# Side-chain changes in a nanobody designed against a lipocalin-like domain

The nanobody covered a surface formed by the target's N-terminal segment, with its short helix, and by a strand and loops nearby. The target was a lipocalin-like domain-containing protein from Actinomycetota. All structures and binding outcomes described here were computed, and experiments might show something different.

Target sequence: MAIPPELLLGRWLHAHEEDTQDEMVFRPAAGKFPPARGRRGLDLKPDGSYAELRPGRDDRPEERAGRWTVEADDWLVVETESGASRRAMRIVAADGDAIVVRKPERE

Starting nanobody: QVQLVESGGGLVQAGGSLRLSCAASGFTDSILAMGWYRQAPGKEREFVAAILWSNGSTYYADSVKGRFTISRDNAKNTVYLQMNSLKPEDTAVYYCAVVVNPPRSRYRYYRYWGQGTQVTVSS

Co-folded model of the target and the binder:
């Protein structure tokens, strides 16, 4: 069964302290995080829109707009605003309190 | 046997209100989320609202924000959708959904659907 989109909605920040060798962990942005130099994240909206959250100069996360879907049961696929590229992140688990993805392989 | 029992649909004038409810039963798995979808004739089923069971976070389609409110009663495994300021465009069959996760498995997810309840908004 495909990962239900309800478990992926919302704003998620990288909790790098919880990463394993092969997995990255994201937690809800509203949660408590240890101090860090800024965190990348994901904003996954119900209408299929997507924003990549990045640290900004004025403490506001910068966003990159795009679209997201779940393909092949467990792949989070994002497409840039231009439509020129698609990236896929394999979701290992999601339960509404965390999203765990496979770390990208080195290019 | 998982059952979802929806109620509260009906015919209402534009600007009116309806409250939908959906009670989930017949499972031993943990609820992860519950929500509402809708489908108008000739259109694909679309997301309306969801609530996460772990923390109560709510999410809404842009078309219903500010007019619809999802809420829950954990003790009754029940989700509600308060629909205010209804418009003819809200006319659809509304479906309840529940997402569950069996114990001891982080990779198995099941989504179950209700039979749907008709909401008709007349001008």
């Amino acid at each position: 069964m495909a990962i239900p989109p309800e478990l992926l909605l919302g704003r998620w920040l990288h909790a790098h302290e919880e990463d394993t060798q092969d997995e990255m962990v994201f937690r809800p942005a509203a949660g408590k995080f240890p101090p860090a130099r800024g965190r990348r994240g994901l904003d996954l909206k119900p209408d299929g829109s997507y924003a990549e959250l990045r640290p900004g100069r004025d403490d506001r996360p910068e966003e990159r707009a795009g679209r997201w879907t779940v393909e092949a049961d467990d792949w989070l696929v994002v497409e840039t605003e231009s439509g020129a590229s698609r990236r896929a992140m394999r979701i290992v688990a999601a339960d509404g309190d965390a999203i765990v993805v496979r770390k990208p392989e080195r290019e | 046997q998982v059952q979802l029992v929806e109620s509260g649909g009906g015919l209402v004038q534009a600007g009116g209100s309806l409250r939908l409810s959906c009670a989930a039963s017949g499972f031993t798995d943990s609820i992860l989320a519950m929500g509402w979808y809708r489908q108008a004739p000739g259109k694909e089923r679309e997301f309306v609202a969801a609530i996460l069971w772990s923390n109560g976070s709510t999410y809404y389609a842009d078309s219903v924000k500010g007019r619809f409110t999802i809420s829950r009663d954990n003790a009754k495994n029940t989700v509600y959708l308060q629909m205010n300021s209804l418009k003819p465009e809200d006319t659809a069959v509304y479906y309840c959904a529940v997402v569950v996760n069996p114990p001891r498995s982080r990779y198995r997810y099941y989504r179950y659907w209700g039979q749907g309840t008709q909401v008709t908004v007349s001008s």

Numbering is sequential along each chain and follows no antibody scheme. Each trial changed one nanobody residue in the template, the best design up to that point.

## Trial 1

Glutamate was put in place of Met34, a CDR1 residue with no persistent target contact. Predicted binding was essentially unchanged, and methionine stayed. Glutamate did not engage the target either, which probably explains why its charge mattered little.

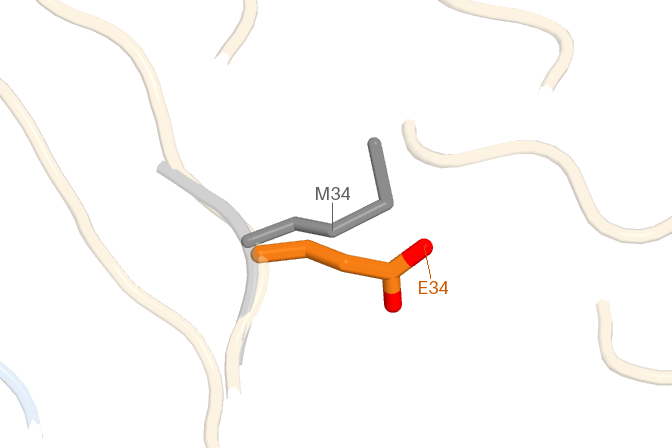
Glutamate (orange) in place of Met34 (gray), with no target residue (blue in other close-ups) near enough to draw. Each close-up shows one of several predicted models, with close polar atoms joined by dashes; the text goes by what most predictions agree on, which may be fewer bonds.

## Trial 2

Phenylalanine went in place of Tyr59 in CDR2, which lay against target Leu9 and Gly10 and hydrogen-bonded to the Leu9 backbone. The change was predicted to boost binding and entered the template. The ring kept both packing contacts without the hydrogen bond, suggesting that the hydroxyl had not repaid the cost of shedding its water.

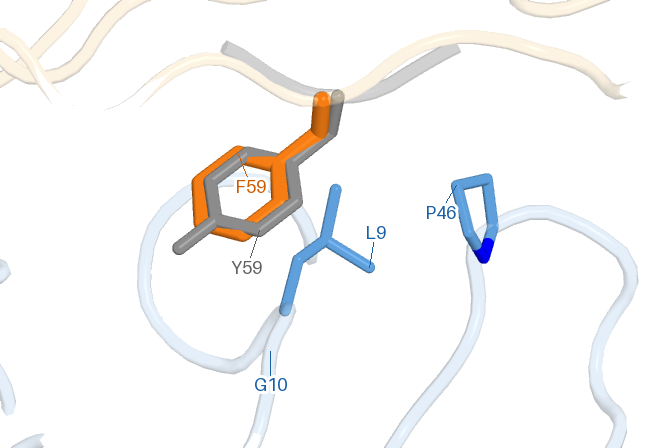
Phenylalanine in place of Tyr59, with target Leu9, Gly10 and Pro46.

## Trial 3

Phenylalanine was tried in place of Tyr109 in CDR3, which touched target Ile3, Pro4, Leu7 and Ala94 and hydrogen-bonded to the Ala94 backbone. The variant scored below the template and was dropped. The ring's packing survived, but the hydrogen bond vanished and binder Val99 lost contact with target Leu7. This hydroxyl, unlike that of Tyr59, appeared to contribute.

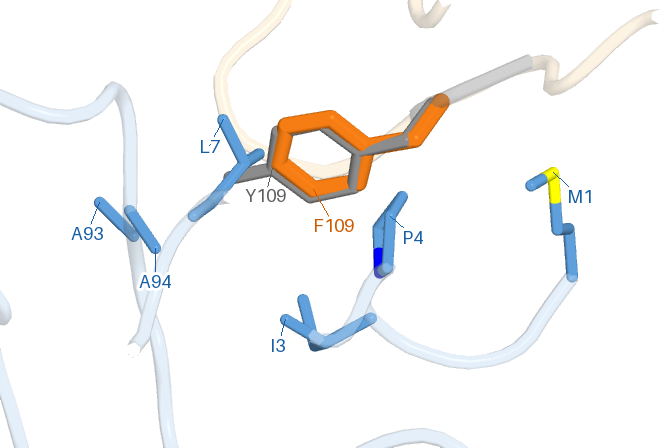
Phenylalanine in place of Tyr109, with target Ile3, Pro4, Leu7 and Ala94.

## Trial 4

Glutamate was introduced in place of Asn55, a CDR2 residue hydrogen-bonded to target Asp97. The calculation disfavored the change, so asparagine remained. Two negative charges now sat together, and their repulsion, along with the lost bond, probably outweighed a new contact between binder Tyr107 and target Ala93.

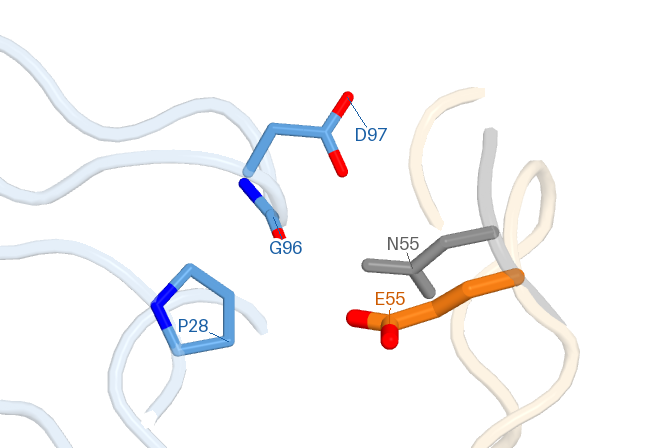
Glutamate in place of Asn55, with target Pro28, Gly96 and Asp97.

## Trial 5

Leucine went in place of Phe59, whose ring covered target Leu9 and Gly10. This variant underperformed in silico and was set aside. Leucine reached only Leu9, while binder Arg111 gained target Pro4 and binder Arg106 lost target Ala93. A flat ring may cover the exposed backbone at a glycine better than a branched chain can.

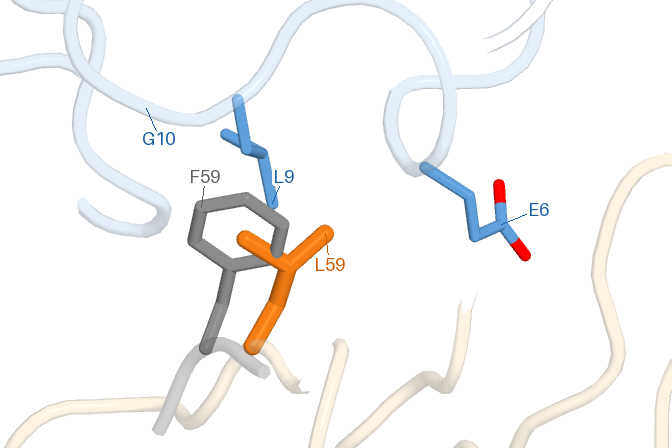
Leucine in place of Phe59, with target Glu6, Leu9 and Gly10.

## Trial 6

Phenylalanine was put in place of Val99 in CDR3, which rested on target Pro4 and Leu7. The variant was predicted to bind more weakly, and valine stayed. The ring touched target Pro4 and Glu6, but binder Arg111 lost its salt bridge to Glu6. Binder Phe47 and Asn55 also parted from target Leu9 and Asp97, respectively, suggesting that the bulk shifted the interface.

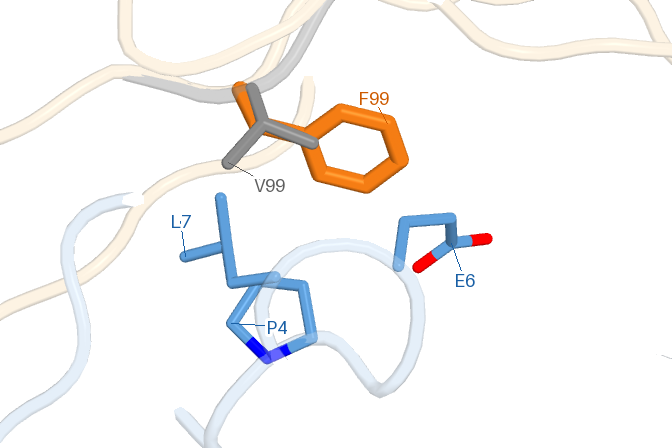
Phenylalanine in place of Val99, with target Pro4, Glu6 and Leu7.

## Trial 7

Lysine was tried in place of Leu52 in CDR2, which contacted target Gly96. The variant outperformed the template in silico and replaced it. Lysine kept that contact and hydrogen-bonded to the backbones of target Leu9 and Gly96, while binder Val99 gained target Glu6. A longer, unbranched chain probably fitted better between the two target loops.

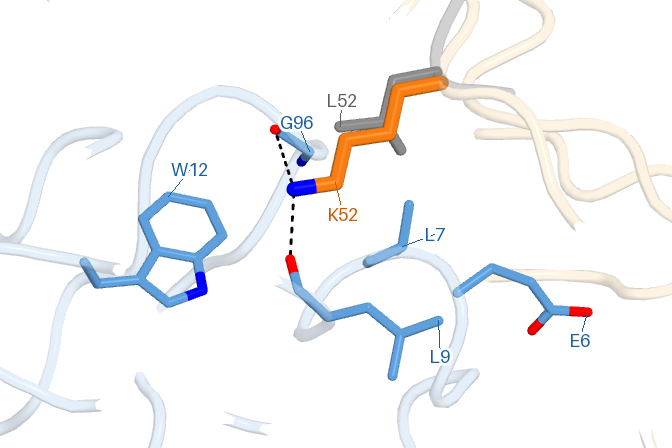
Lysine in place of Leu52, with target Glu6, Leu7, Leu9, Trp12 and Gly96.

## Trial 8

Threonine went in place of Val99, which now touched target Pro4, Glu6 and Leu7. The change was predicted to diminish binding and was discarded. Threonine retained Pro4 and Leu7 and hydrogen-bonded to Glu6, while contacts shifted around target Met1 and Ala93. Together with trial 6, this suggested a site suited to something both small and nonpolar.

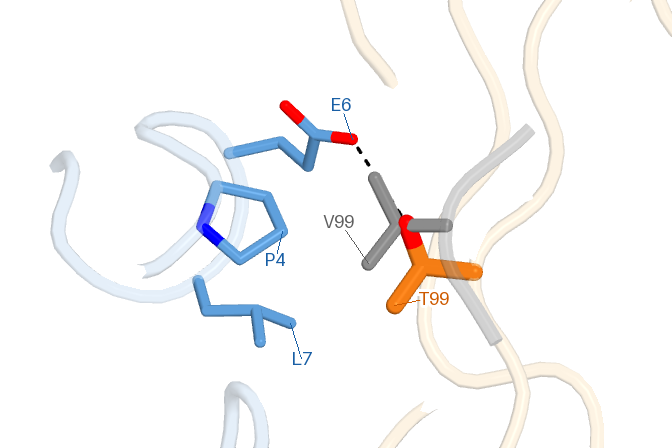
Threonine in place of Val99, with target Pro4, Glu6 and Leu7.

## Trial 9

Histidine was introduced in place of Ser54 in CDR2, which only grazed target Asp97. The variant scored level with the template, which was retained. Histidine found no lasting partner, consistent with a position at the rim of the interface.

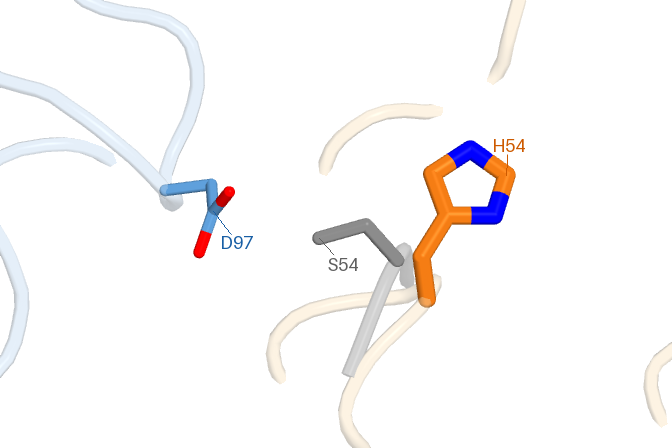
Histidine in place of Ser54, with target Asp97.

## Trial 10

Arginine was put in place of Ser105, a CDR3 residue lying clear of the target. The calculation was indifferent, and serine stayed. Although binder Tyr110 lost target Met1, the arginine itself seemed too distant to matter.

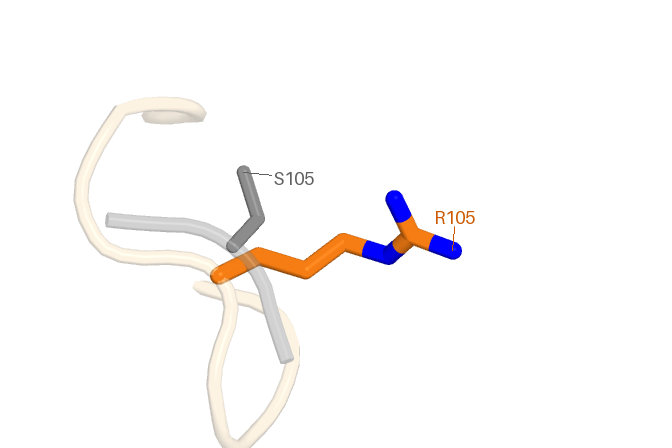
Arginine in place of Ser105, with no target residue close enough to show.

## Trial 11

Serine went in place of Arg104 in CDR3, which had no stable partner on the target. Predicted binding held steady, and the template stood. Serine also made no contact, so neither length nor charge appeared important here.

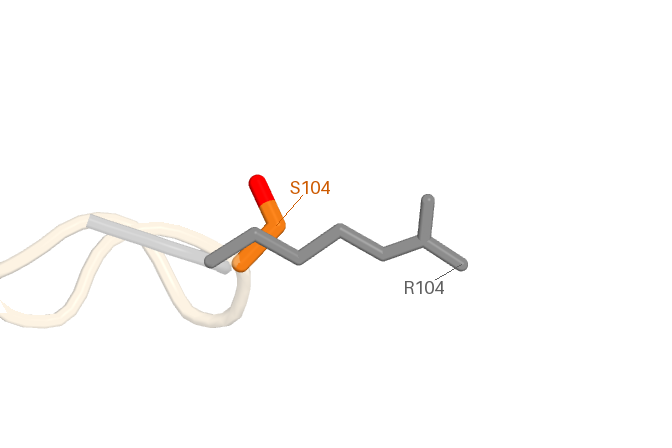
Serine in place of Arg104, with no target residue within drawing range.

## Trial 12

Asparagine was tried in place of Tyr109, which spanned target Ile3, Pro4, Leu7 and Ala94 and bonded to the Ala94 backbone. The variant scored on a par with the template and was not adopted. Asparagine packed against only Pro4 and Leu7 but preserved the hydrogen bond, and binder Arg111 gained target Pro4. Set beside trial 3, this implied that the bond mattered more than the ring.

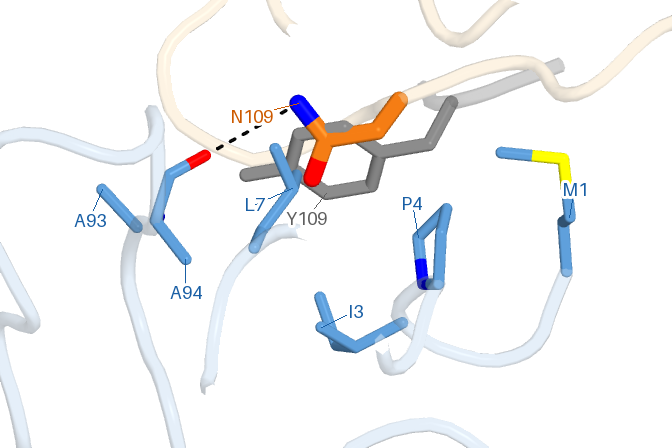
Asparagine in place of Tyr109, with target Ile3, Pro4, Leu7 and Ala94.

## Trial 13

Glycine was put in place of Ala50 in CDR2, which brushed target Glu6. The change was disfavored by the calculation and dropped. Glycine fell short of the target, and binder Val99 and Tyr110 lost target Glu6 and Met1, respectively. The alanine methyl may have filled space or steadied its own strand.

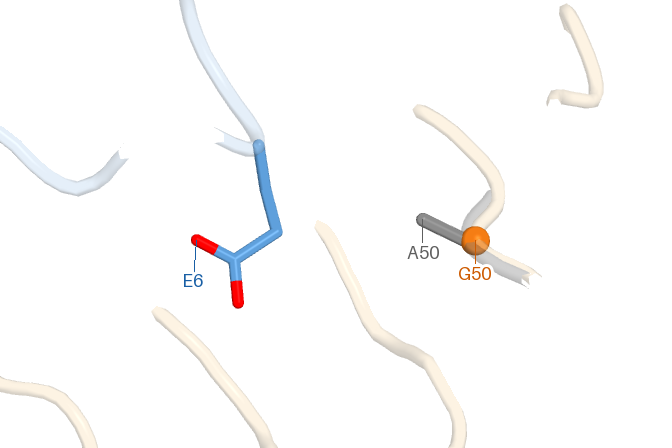
Glycine in place of Ala50, with target Glu6.

## Trial 14

Methionine went in place of Lys52, which touched target Gly96 and bonded to the Leu9 and Gly96 backbones. Predicted binding was comparable, so lysine remained. Methionine lay against target Glu6, Leu7 and Gly96; binder Asn55 gained a bond to the Gly96 backbone, and binder Val99 lost Glu6. Packing apparently made up for lysine's hydrogen bonds, pointing to reach more than charge.

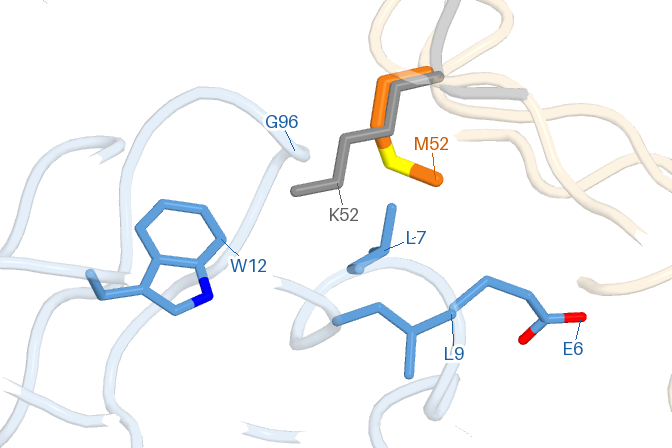
Methionine in place of Lys52, with target Glu6, Leu7, Leu9, Trp12 and Gly96.

## Trial 15

Tryptophan was introduced in place of Phe59, which sat on target Leu9 and Gly10. The variant scored far below the template and was discarded. Tryptophan touched the same residues, but binder Val99 and Tyr109 lost target Glu6 and Ile3, respectively. The larger ring may have crowded the site, though the contacts did not account for so large a drop.

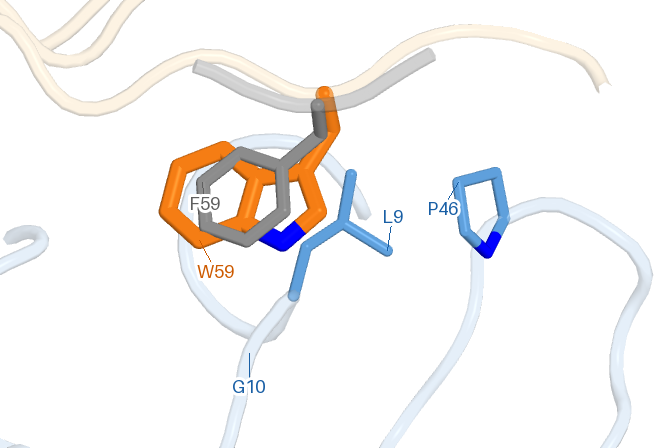
Tryptophan in place of Phe59, with target Leu9, Gly10 and Pro46.

## Trial 16

Phenylalanine was tried in place of Tyr107 in CDR3, which leaned on target Val92. The two designs performed alike in silico, and tyrosine stayed. The new ring touched target Ile91 as well as Val92, while binder Tyr110 lost target Met1. The hydroxyl seemed dispensable.

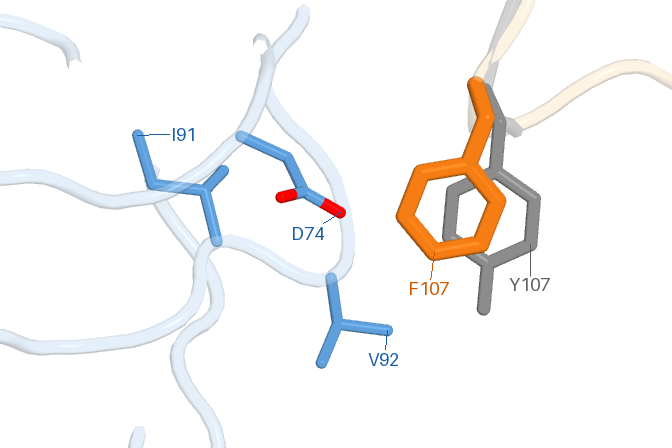
Phenylalanine in place of Tyr107, with target Asp74, Ile91 and Val92.

## Trial 17

Asparagine went in place of Ala33 in CDR1, which lightly contacted target Glu6 and Leu7. The variant was predicted to bind more weakly and was not kept. Asparagine pressed against Glu6 alone; a larger, polar group was perhaps hard to accommodate so near the helix.

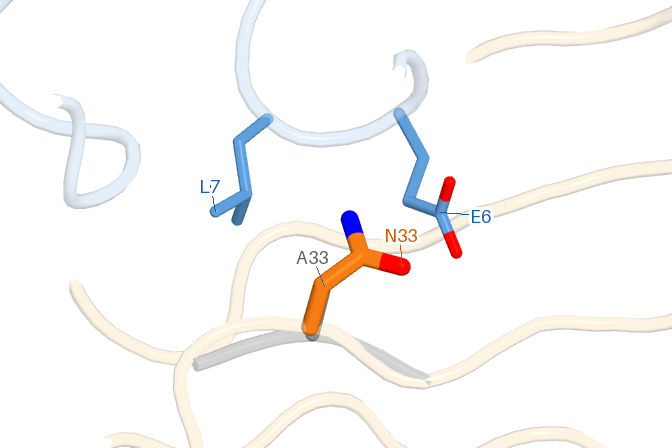
Asparagine in place of Ala33, with target Glu6 and Leu7.

## Trial 18

Lysine was put in place of Tyr107, the neighbor of target Val92. Predicted binding hardly moved, leaving the template intact. Lysine kept Val92 and formed a salt bridge with target Asp74 but approached target Arg90, and binder Tyr110 lost target Met1. Attraction and repulsion may have canceled.

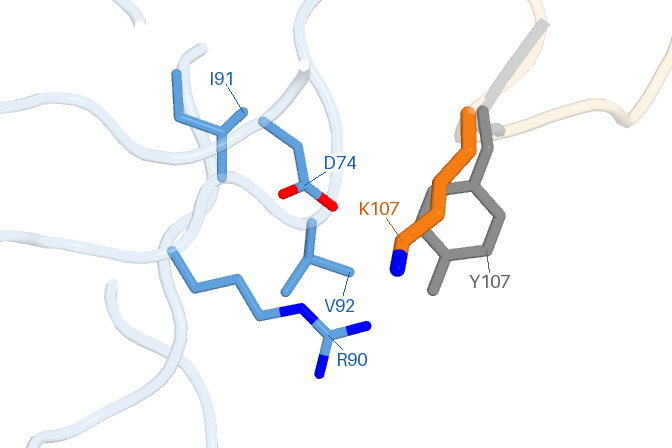
Lysine in place of Tyr107, with target Asp74, Arg90, Ile91 and Val92.

## Trial 19

Leucine was tried in place of Ala97, at the base of CDR3, which scarcely reached target Glu6. The variant was predicted to bind more tightly and became the template. Leucine packed against Glu6, and binder Arg111 gained target Pro4. The larger side chain probably filled space that alanine had left empty.

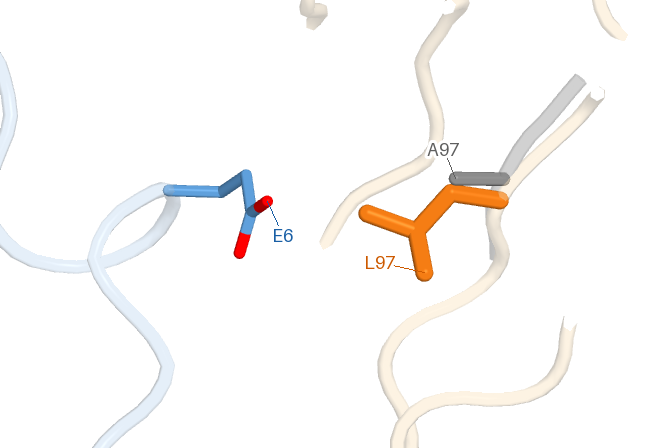
Leucine in place of Ala97, with target Glu6.

## The final design and the target's preferences

The best design carried lysine in place of Leu52, phenylalanine in place of Tyr59 and leucine in place of Ala97. It scored far above the starting nanobody, and its interface was predicted with confidence.

Final nanobody: QVQLVESGGGLVQAGGSLRLSCAASGFTDSILAMGWYRQAPGKEREFVAAIKWSNGSTFYADSVKGRFTISRDNAKNTVYLQMNSLKPEDTAVYYCLVVVNPPRSRYRYYRYWGQGTQVTVSS

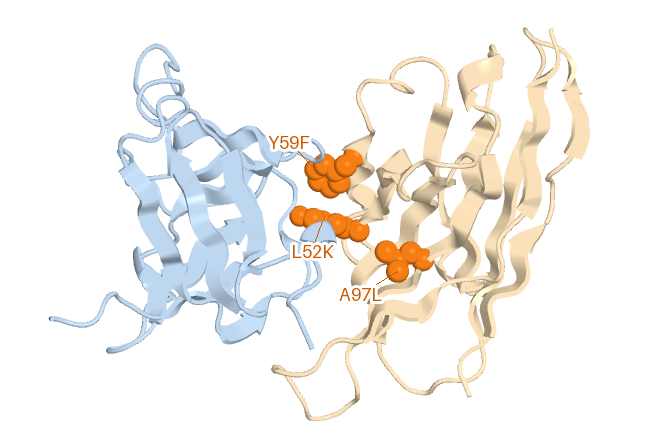
The final complex, with the target pale blue, the binder pale orange and the changed side chains as orange spheres.

The predictions favored a close fit around target Pro4, Glu6 and Leu7. Binder Tyr37 and Arg111, neither of them varied, held Glu6 through a hydrogen bond and a salt bridge. Around them, the preferred binder side chains were nonpolar and matched to the available space: leucine at 97, valine at 99 and alanine at 33 and 50.

Beyond the helix, the calculation favored a binder with phenylalanine at 59, a long unbranched chain at 52, a neutral hydrogen-bond donor at 55 facing target Asp97, and a side chain at 109 able to bond to the target Ala94 backbone. Binder positions 34, 54, 104, 105 and 107 tolerated the changes tried. The predictions argued against a negative charge at 55, bulk or polarity at 99, asparagine at 33, glycine at 50, phenylalanine at 109, and leucine or, above all, tryptophan at 59.